Fitting a Helical Minibinder to a ThiS Family Protein

A protein surface made of strands and loops poses a mixed chemical problem. Aromatic and other nonpolar side chains offer area to bury, but among them lie polar groups that give up contact with water when a partner covers them. The site considered here, on a bacterial ThiS family protein, was of this kind, and the binder was a 66-residue miniprotein that met it with two helices. All structures and binding outcomes below came from computation, and none was measured.

The target sequence: MPRITFTPHLRKHLRCDDQVVAGRTVREILDVLFAANPPLRGYLVDDQGRLRQHVAIFVGNTMIADRILQSDPVPDGGEVYIFQALSGG

The starting binder: PPSPEEMVEIFEKAMINVIRGWVLAKRIAKEKGASKEAEDEADDIAREVLTALHKRLQKYKKLRDQ

Here is the predicted structure of the unmutated complex.
Amino acid sequence: MPRITFTPHLRKHLRCDDQVVAGRTVREILDVLFAANPPLRGYLVDDQGRLRQHVAIFVGNTMIADRILQSDPVPDGGEVYIFQALSGG
Amino acid sequence: PPSPEEMVEIFEKAMINVIRGWVLAKRIAKEKGASKEAEDEADDIAREVLTALHKRLQKYKKLRDQ
């Protein structure tokens, strides 16, 4: 199962610790995370489900390409890093 | 000089390297019993560095797409 790491800003505001989550794409993983922690959705995606401009997600060493649907594949045992930049910046 | 596309690649790599280094540093700090204050300071530094790198990344993505 993929391992999910949240960078410091998100961890401080939402108490999202590192966790292991089922999913074969970034979007599947995000949907599981949002179900368990609904406030996280507003931090990461807009009302149309697109990644917010100040959010970056990496699968291994590669930033995801599909910001609209987050369809990027995640290998079993893969690492996923979720980053939010400070707004206003 | 590097093209905007090459700069995008450079800053994307820099971001993930900082993230992975921060993850390792936090694991070592927990194993050594670091205080909450020390962990918070390290988190604040990582957040500032990543925000600066991400701002540069966004600049070069816009230039690439022109």
């Amino acid at each position: 199962m993929p391992r999910i790491t949240f960078t410091p800003h998100l961890r401080k505001h939402l108490r999202c610790d590192d966790q292991v989550v089922a999913g074969r794409t970034v979007r599947e993983i995000l949907d599981v995370l949002f179900a368990a922690n609904p406030p996280l959705r507003g931090y990461l995606v807009d009302d149309q489900g697109r990644l917010r401009q100040h959010v970056a997600i990496f699968v291994g060493n590669t930033m995801i390409a599909d910001r609209i649907l987050q369809s990027d594949p995640v290998p079993d045992g893969g690492e996923v890093y979720i980053f939010q930049a400070l707004s206003g910046g | 000089p590097p093209s905007p596309e090459e700069m995008v690649e450079i800053f994307e790599k820099a971001m993930i390297n900082v993230i992975r280094g921060w993850v390792l540093a936090k694991r070592i700090a927990k194993e050594k019993g670091a205080s909450k204050e020390a962990e918070d300071e390290a988190d604040d530094i990582a957040r500032e560095v990543l925000t600066a790198l991400h701002k540069r990344l966004q600049k070069y993505k816009k230039l690439r797409d022109q």

In the starting model, the binder's first helix laid Met15, Ile16 and Ile19 against the target's Phe58, while its second helix ran past the target's Pro8, Phe83 and Leu86. A script chose the edits, and each variant was built on and compared with the best design so far. Edited residues always belong to the binder, and the residues they touch belong to the target.

The first variant combined Glu12→Phe, Arg47→Gln and Lys62→Glu. Glu12 had rested on the target's Met63, Arg47 had lain against His9 and Leu86 near the like-charged Lys12, and Lys62 had grazed Gln53. The predicted effect was strongly negative. No reliable binding arrangement emerged, so there were no contacts from which to assign blame.

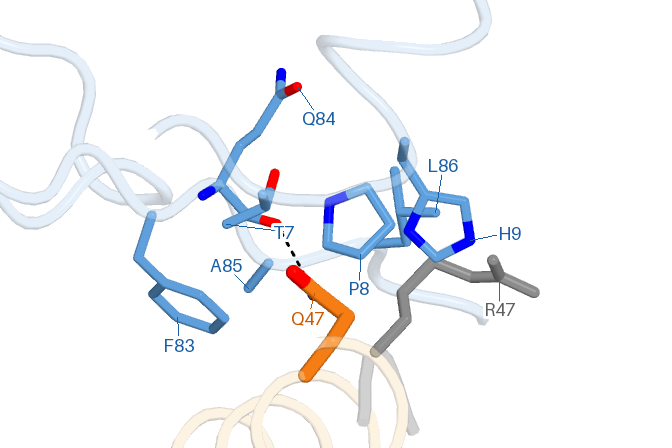
Arg47→Gln near the target's Pro8, His9, Gln84 and Leu86, with the old side chain gray, the new one orange and target residues blue. Each close-up shows one of several predicted models, with close polar atoms joined by dashes; the text goes by what most predictions agree on, which may be fewer bonds.

Val23→Ile and Arg27→Lys came next, both in the first helix. Val23 had only brushed the target's Thr5 and Tyr81, and Arg27 had sat near the positive Arg3. This variant was expected to be a weaker binder. Ile23 settled against Thr5 and Tyr81 and Lys27 stayed clear of the target, although the binder's Ile16 lost touch with Asn61. These shifts did not readily explain the result.

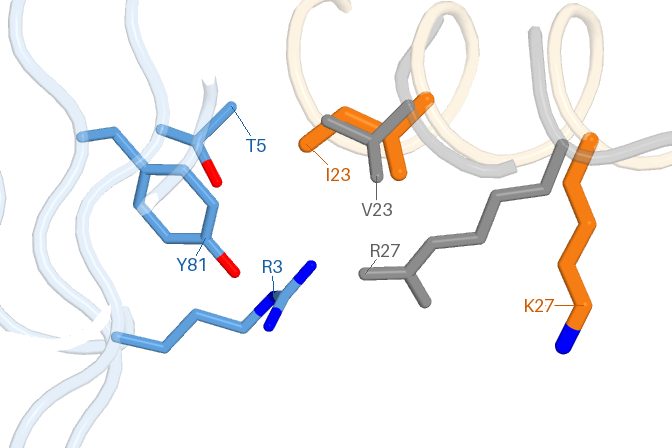
Val23→Ile and Arg27→Lys beside the target's Arg3, Thr5 and Tyr81.

In the second helix, Arg47→Gln was then paired with His54→Phe. Arg47 had touched the target's His9 and Leu86, and the binder's histidine had lain on the target's own His54, Phe83 and Ala85. The predicted effect was large and positive, and this became the best design so far. Gln47 kept the arginine's contacts, added Pro8 and formed hydrogen bonds to the backbone of His9 and Gln84. Phe54 extended the histidine's footprint to Gln53 and Ala56. A neutral amide probably satisfied backbone groups while easing repulsion from Lys12, and a phenyl ring is easier to bury than a polar imidazole. Neither edit was tested alone, so they shared the credit.

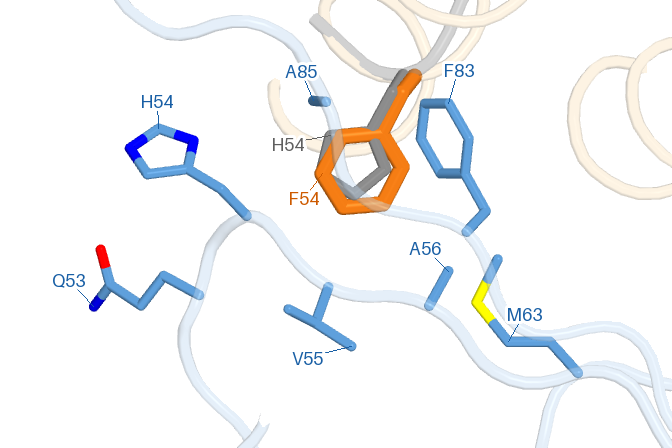
His54→Phe among the target's Gln53, His54, Ala56, Phe83 and Ala85.

With Gln47 and Phe54 in place, a variant introduced Gln47→Glu, Leu50→Ile and Lys55→Ser. Gln47 had bridged the backbone of the target's His9 and Gln84, Leu50 had covered Thr7 and Phe83, and Lys55 had no lasting contact. A much weaker binder was predicted. Glu47 lost the bond to Gln84, plausibly because a carboxylate, unlike an amide, cannot donate a hydrogen bond. Ile50 no longer reached Thr7, and the first helix also lost some contacts.

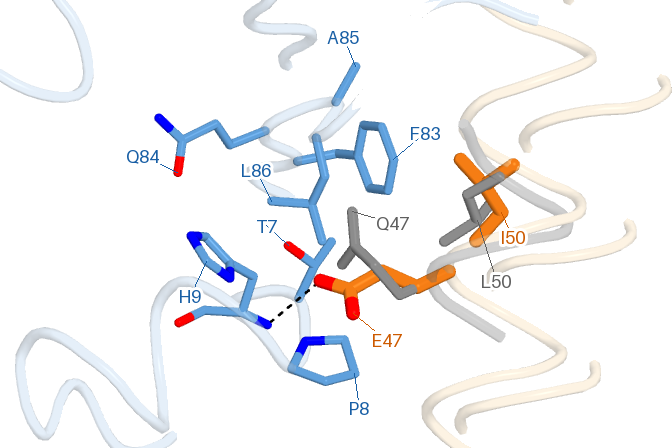
Gln47→Glu and Leu50→Ile near the target's Thr7, His9, Phe83 and Gln84.

Ile16→Tyr, Ile19→Thr and Thr51→Val were made together. Both isoleucines had pressed on the target's Phe58 and Tyr81, and Thr51 had hydrogen-bonded to the backbone of Leu86. The computed effect was heavily negative, and the complex could not be modelled with confidence. Disturbed nonpolar packing and the loss of the threonine hydroxyl were both possible causes.

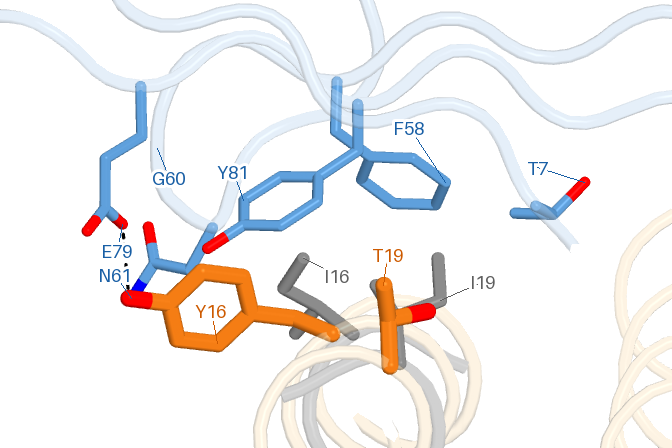
Ile16→Tyr and Ile19→Thr beside the target's Thr7, Phe58, Asn61 and Tyr81.

Another variant joined Ile19→Thr to Arg27→Tyr and Asp43→Val. Ile19 had spanned the target's Thr7, Phe58 and Tyr81, Arg27 had been near Arg3, and Asp43 had touched Pro8. It was expected to bind far more weakly. The binder adopted a different position, with Thr19 against the target's His54, Phe83 and Ala85 and the other new side chains out of contact. A small polar residue may have been unable to anchor the first helix as isoleucine had.

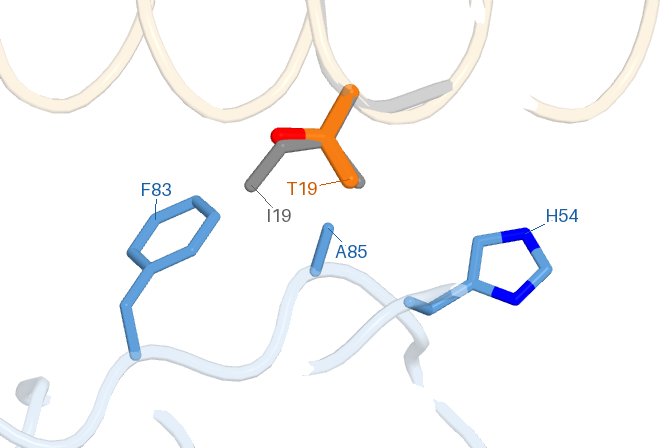
Ile19→Thr with the target's His54, Phe83 and Ala85, the earlier binder superimposed on the variant's pose.

The edits Trp22→Lys, Gln47→Leu and Leu50→Val all fell around the target's Thr7 and Pro8. Trp22 had covered both, along with Arg11, while Gln47 had bonded to the nearby backbone and Leu50 had touched Thr7 and Phe83. The predicted effect was sharply negative. The binder docked differently, with Leu47 and Val50 on Met63 and Lys22 skimming Gln53. Removing a broad ring, an amide and part of an aliphatic side chain probably left too little to hold the original arrangement.

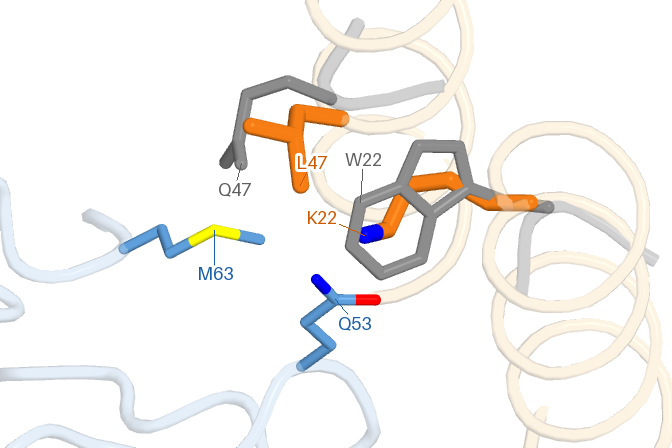
Gln47→Leu and Trp22→Lys with the target's Gln53 and Met63, the earlier binder superimposed on the variant's pose.

At the margins of the interface came Lys26→Phe, Leu57→Met and Lys61→Gln. Lys26 had been close to the target's like-charged Arg11, Leu57 had rested on Met63, and Lys61 had just reached that methionine. The variant was expected to be a weaker binder. Met57 retained Met63, Phe26 grazed Arg11, and Gln61 made no stable contact. Since a repulsion disappeared and contacts were added elsewhere, the interface offered no clear explanation.

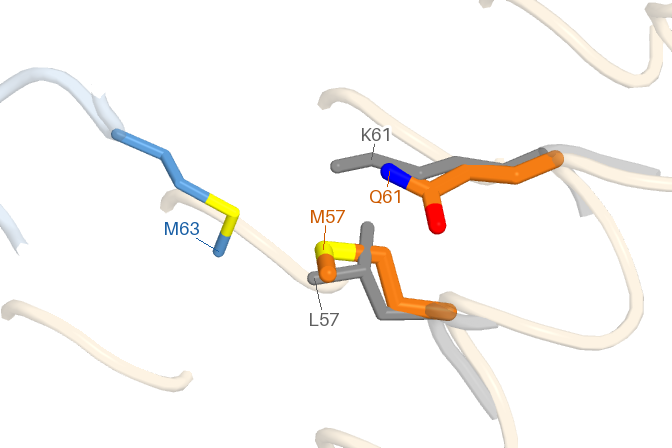
Leu57→Met and Lys61→Gln near the target's Met63.

Arg20→Ile, Ala46→Asp and Thr51→Leu followed. Arg20 had hydrogen-bonded to the target's Asn61 and Tyr81, Thr51 had done so to the backbone of Leu86, and Ala46 had no consistent partner. The prediction was for a much weaker binder. Ile20 lay on Tyr81, Leu51 lay on Ala85, and Asp46 remained out of contact. Hydrocarbon side chains could not make the former hydrogen bonds, and their packing apparently did not compensate.

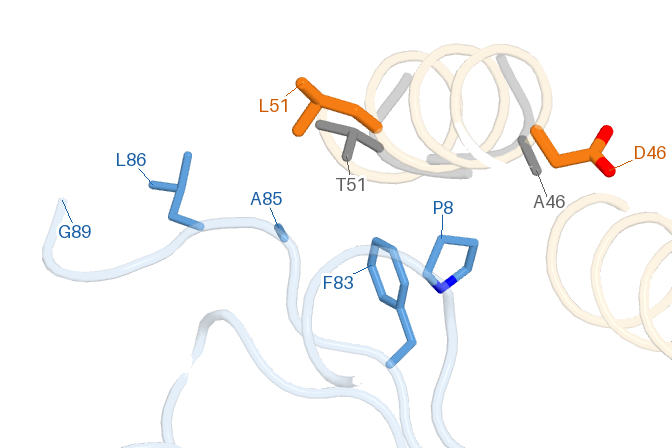
Thr51→Leu and Ala46→Asp near the target's Pro8, Phe83, Ala85 and Leu86.

Ile19→Glu was combined with Gln47→Met. Ile19 had sat on the target's Thr7, Phe58 and Tyr81, and Gln47 had bonded to the backbone of His9 and Gln84. The predicted effect was strongly negative, with no dependable model of the complex. Burying a charge against aromatic rings is usually costly, and methionine lacks glutamine's amide, so either edit could have been responsible.

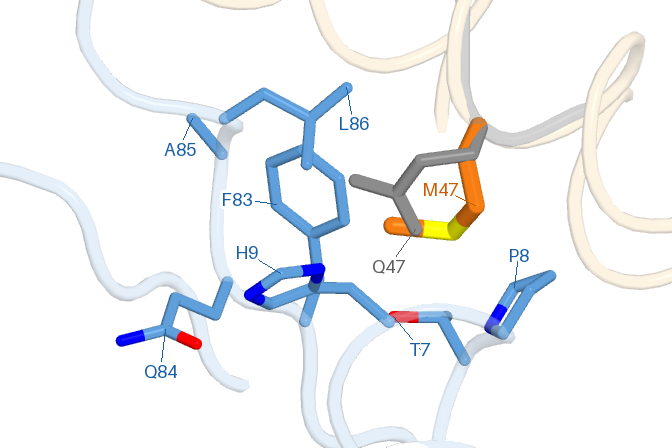
Gln47→Met near the target's Pro8, His9 and Gln84, the variant superimposed on the earlier design's pose.

The next variant carried Ile19→Thr, Val23→Ala and Phe54→Trp. Ile19 had contacted the target's Thr7, Phe58 and Tyr81, Val23 had brushed Thr5 and Tyr81, and Phe54 had filled the area around Ala56 and Phe83. A far weaker binder was expected. Thr19 kept only Tyr81, Ala23 scarcely touched it, and Trp54 gave up Gln53 without finding a new partner. Thinner packing along the first helix was a likely contributor, though the larger ring may also have fitted less well.

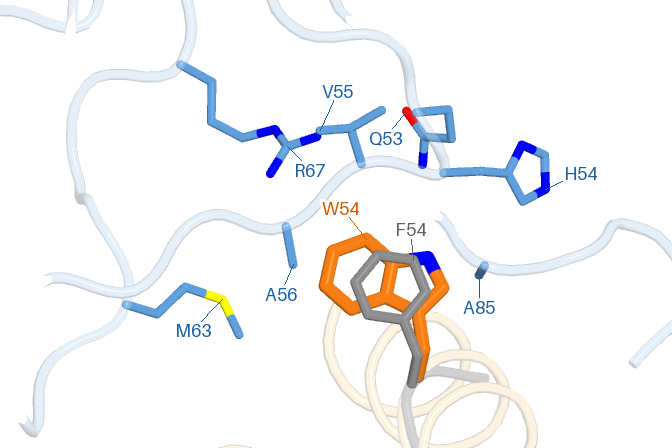
Phe54→Trp among the target's Gln53, His54, Ala56 and Ala85.

Arg20→Lys, Ala29→Leu and Lys59→Tyr were then introduced. Only Arg20 had engaged the target consistently, through hydrogen bonds to Asn61 and Tyr81. This variant was expected to be a stronger binder and became the best design so far. Lys20 kept the bond to Asn61 and now packed against Tyr81, while Leu29 and Tyr59 made no lasting target contact. Lysine's hydrocarbon stem and charged tip may have suited a ring beside an amide, but the other edits could have acted through the binder's fold. All three were carried forward.

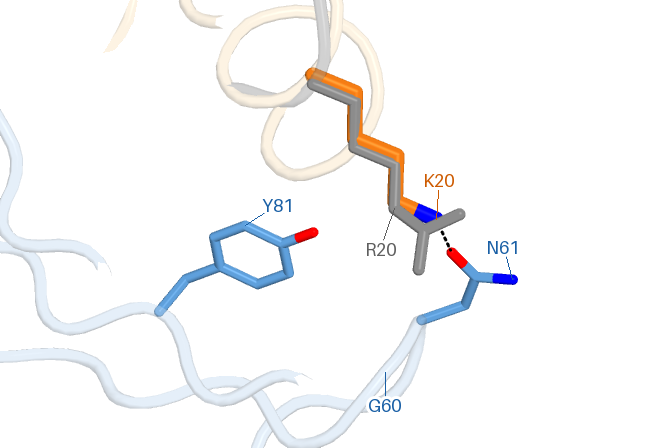
Arg20→Lys beside the target's Gly60, Asn61 and Tyr81.

On that background came Leu50→Tyr, Leu57→Val and Gln58→Asn. Leu50 had touched the target's Thr7 and Phe83, Leu57 had touched Met63, and Gln58 had hydrogen-bonded to the backbone of Gln53. The computed effect was large and negative. Tyr50 held Phe83 but not Thr7, Val57 lost Met63, and Asn58 only grazed Gln53. The shorter side chains at 57 and 58 apparently could not reach their partners.

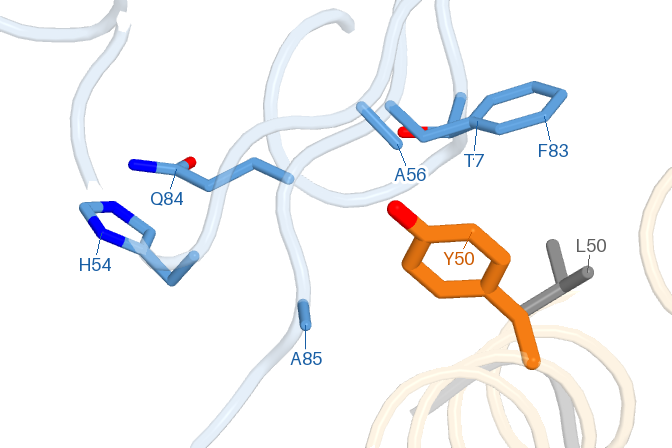
Leu50→Tyr near the target's Thr7, His54, Ala56 and Phe83.

Glu12→Phe and Gln58→Tyr replaced polar residues that had met the target's Met63 and the backbone of Gln53, respectively. The variant was expected to bind much more weakly. The binder shifted to another arrangement, placing Phe12 on Thr7, Pro8 and Phe83, and Tyr58 on Tyr81 with a hydrogen bond to Glu79. The added rings may have encouraged a competing fit on this aromatic surface.

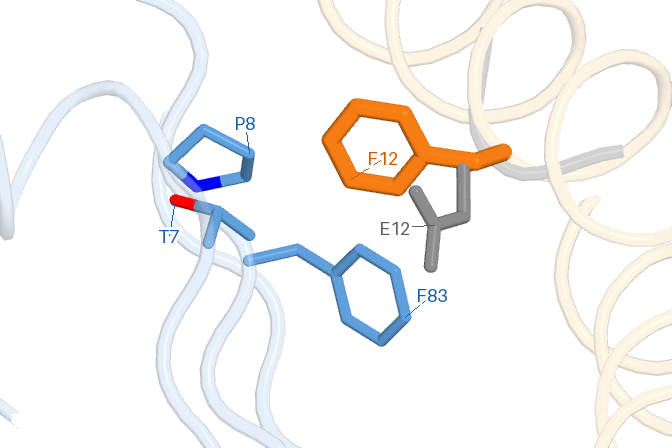
Glu12→Phe with the target's Thr7, Pro8 and Phe83, the earlier binder superimposed on the variant's pose.

Glu12→Asp and Ile19→Val each removed one carbon. Glu12 had leaned on the target's Met63, and Ile19 on Thr7, Phe58 and Tyr81. The predicted effect was markedly negative. Asp12 made only glancing contact with Phe58 and Met63, and Val19 retained Tyr81 alone. Valine lost the same partners as threonine had in the variant with Trp54, which suggested that position 19 needed reach as well as nonpolar character.

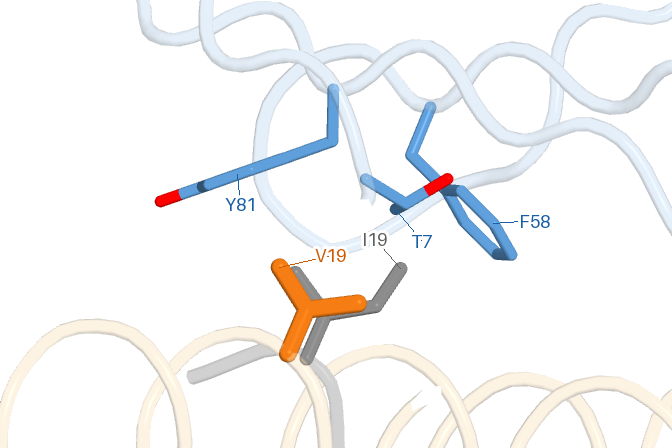
Ile19→Val beside the target's Thr7, Phe58 and Tyr81.

Leu50→Phe was tried with Lys61→Ile. Leu50 had lain across the target's Thr7 and Phe83, whereas Lys61 had only skimmed Met63. The result was expected to be a much weaker binder. Phe50 touched Phe83 and Ala85 but left Thr7, and Ile61 still just grazed Met63. The binder's Ile19, Lys20 and Gln47 also lost contacts, as though the rigid ring had disturbed the seating of both helices.

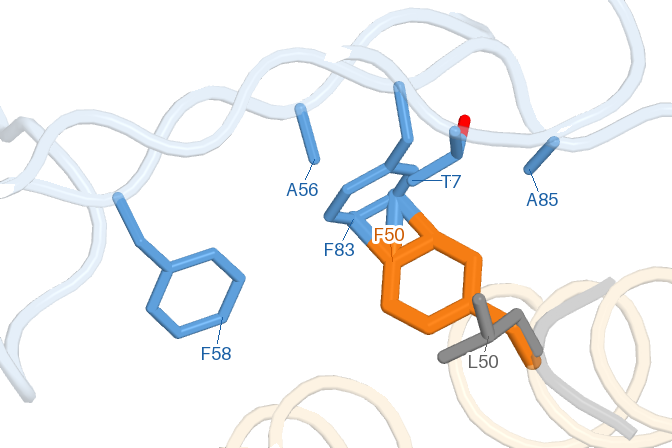
Leu50→Phe among the target's Thr7, Phe58, Phe83 and Ala85.

The same positions received Leu50→Gln and Lys61→Val, again replacing the leucine on the target's Thr7 and Phe83 and the lysine near Met63. The predicted effect was strongly negative. Gln50 kept only Phe83, and Val61 had no persistent contact. Isoleucine, tyrosine, phenylalanine and glutamine had all missed Thr7 from position 50, suggesting that leucine's particular shape mattered, although each came with other edits.

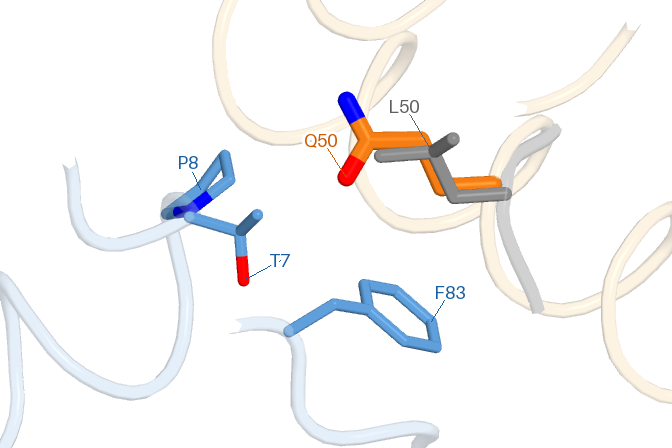
Leu50→Gln near the target's Thr7, Pro8 and Phe83.

Trp22→Phe and Asp43→Asn altered residues that had both touched the target's Pro8, with Trp22 also covering Thr7 and Arg11. A far weaker binder was predicted. Both new side chains stayed on Pro8, but Phe22 lost Thr7 and Arg11, and the binder's Lys26 came near the like-charged Arg11. A single ring was probably too small to span the surface covered by the indole, and the loss of the aspartate's charge may have added to the cost.

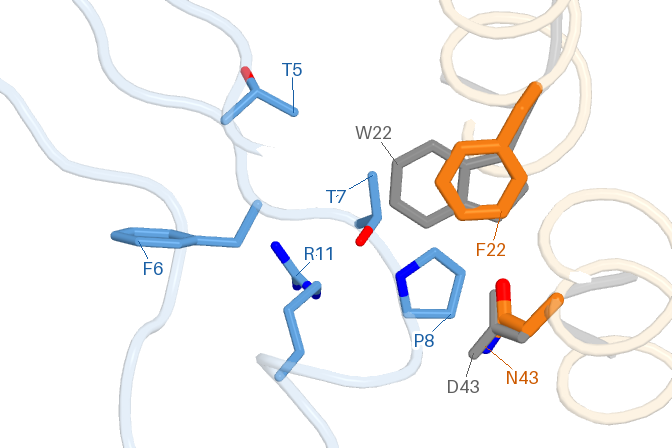
Trp22→Phe and Asp43→Asn beside the target's Thr7, Pro8 and Arg11.

Ile16→Leu, Asp43→Glu and Gln47→Asn each preserved the chemical class of the side chain. Ile16 had touched the target's Phe58, Asn61 and Tyr81, Asp43 had touched Pro8, and Gln47 had bonded to the backbone of His9 and Gln84. The computed effect was large and negative. Leu16 kept its partners, but Glu43 only brushed Pro8 and Asn47 lost the backbone hydrogen bonds. The shorter amide probably could not bridge the gap, and a new salt bridge from the binder's Lys26 to the target's Asp18 did not make up the difference.

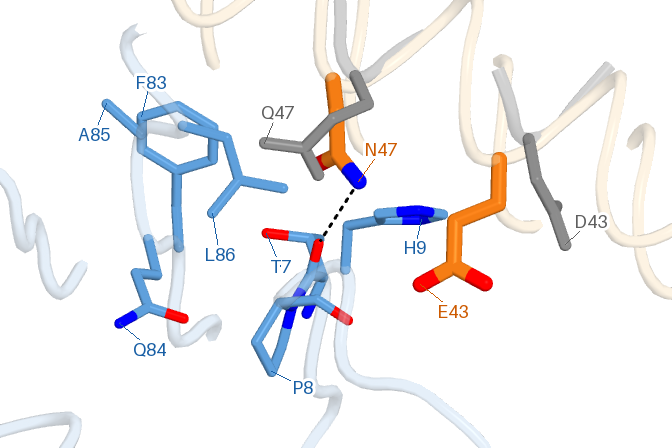
Gln47→Asn and Asp43→Glu near the target's Pro8, His9 and Gln84.

The best design overall carried Arg20→Lys, Ala29→Leu, Arg47→Gln, His54→Phe and Lys59→Tyr. It was expected to be a much stronger binder than the starting design, and its interface was modelled with confidence.

The final sequence: PPSPEEMVEIFEKAMINVIKGWVLAKRILKEKGASKEAEDEADDIAQEVLTALFKRLQYYKKLRDQ

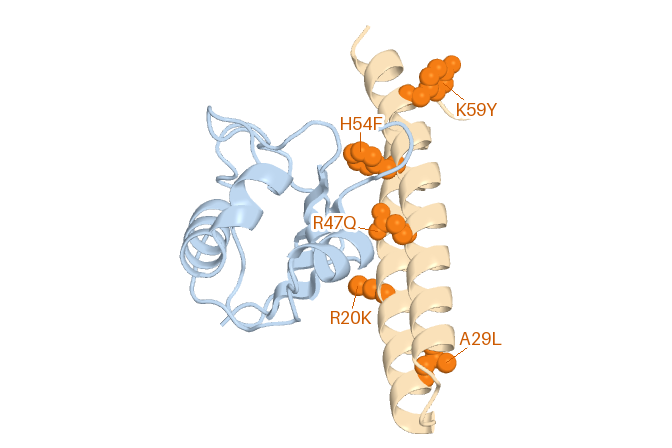
The whole final complex, with the target pale blue, the binder pale orange and the side chains that differ from the start as orange spheres.

Because edits came in groups, the preferences at single positions remained inferences. The predictions favored a closely fitted nonpolar center, with the binder's Met15, Ile16 and Ile19 over the target's Phe58 and neighboring rings, Leu50 across Thr7 and Phe83, and Phe54 over His54, Ala56, Phe83 and Ala85. They favored the broad indole of the binder's Trp22 against Thr7, Pro8 and Arg11, with Asp43 also on Pro8, and side chains long enough to reach Met63 from Glu12 and Leu57. The preferred polar groups on the binder were a neutral amide of glutamine's length at 47 for the backbone of His9 and Gln84, another at 58 for the backbone of Gln53, and lysine at 20 for Asn61 and Tyr81.

The predictions disfavored variants with a smaller or polar residue at binder position 19, any tested substitute for Leu50 or Trp22, or aromatic rings at 12 and 58. They likewise argued against replacing Gln47 with a shorter, charged or nonpolar residue, and against exchanging the hydrogen-bonding side chains at 20 and 51 for hydrocarbon. What this target rewarded in the models was the right length and shape at each position, with polar partners kept for its exposed backbone.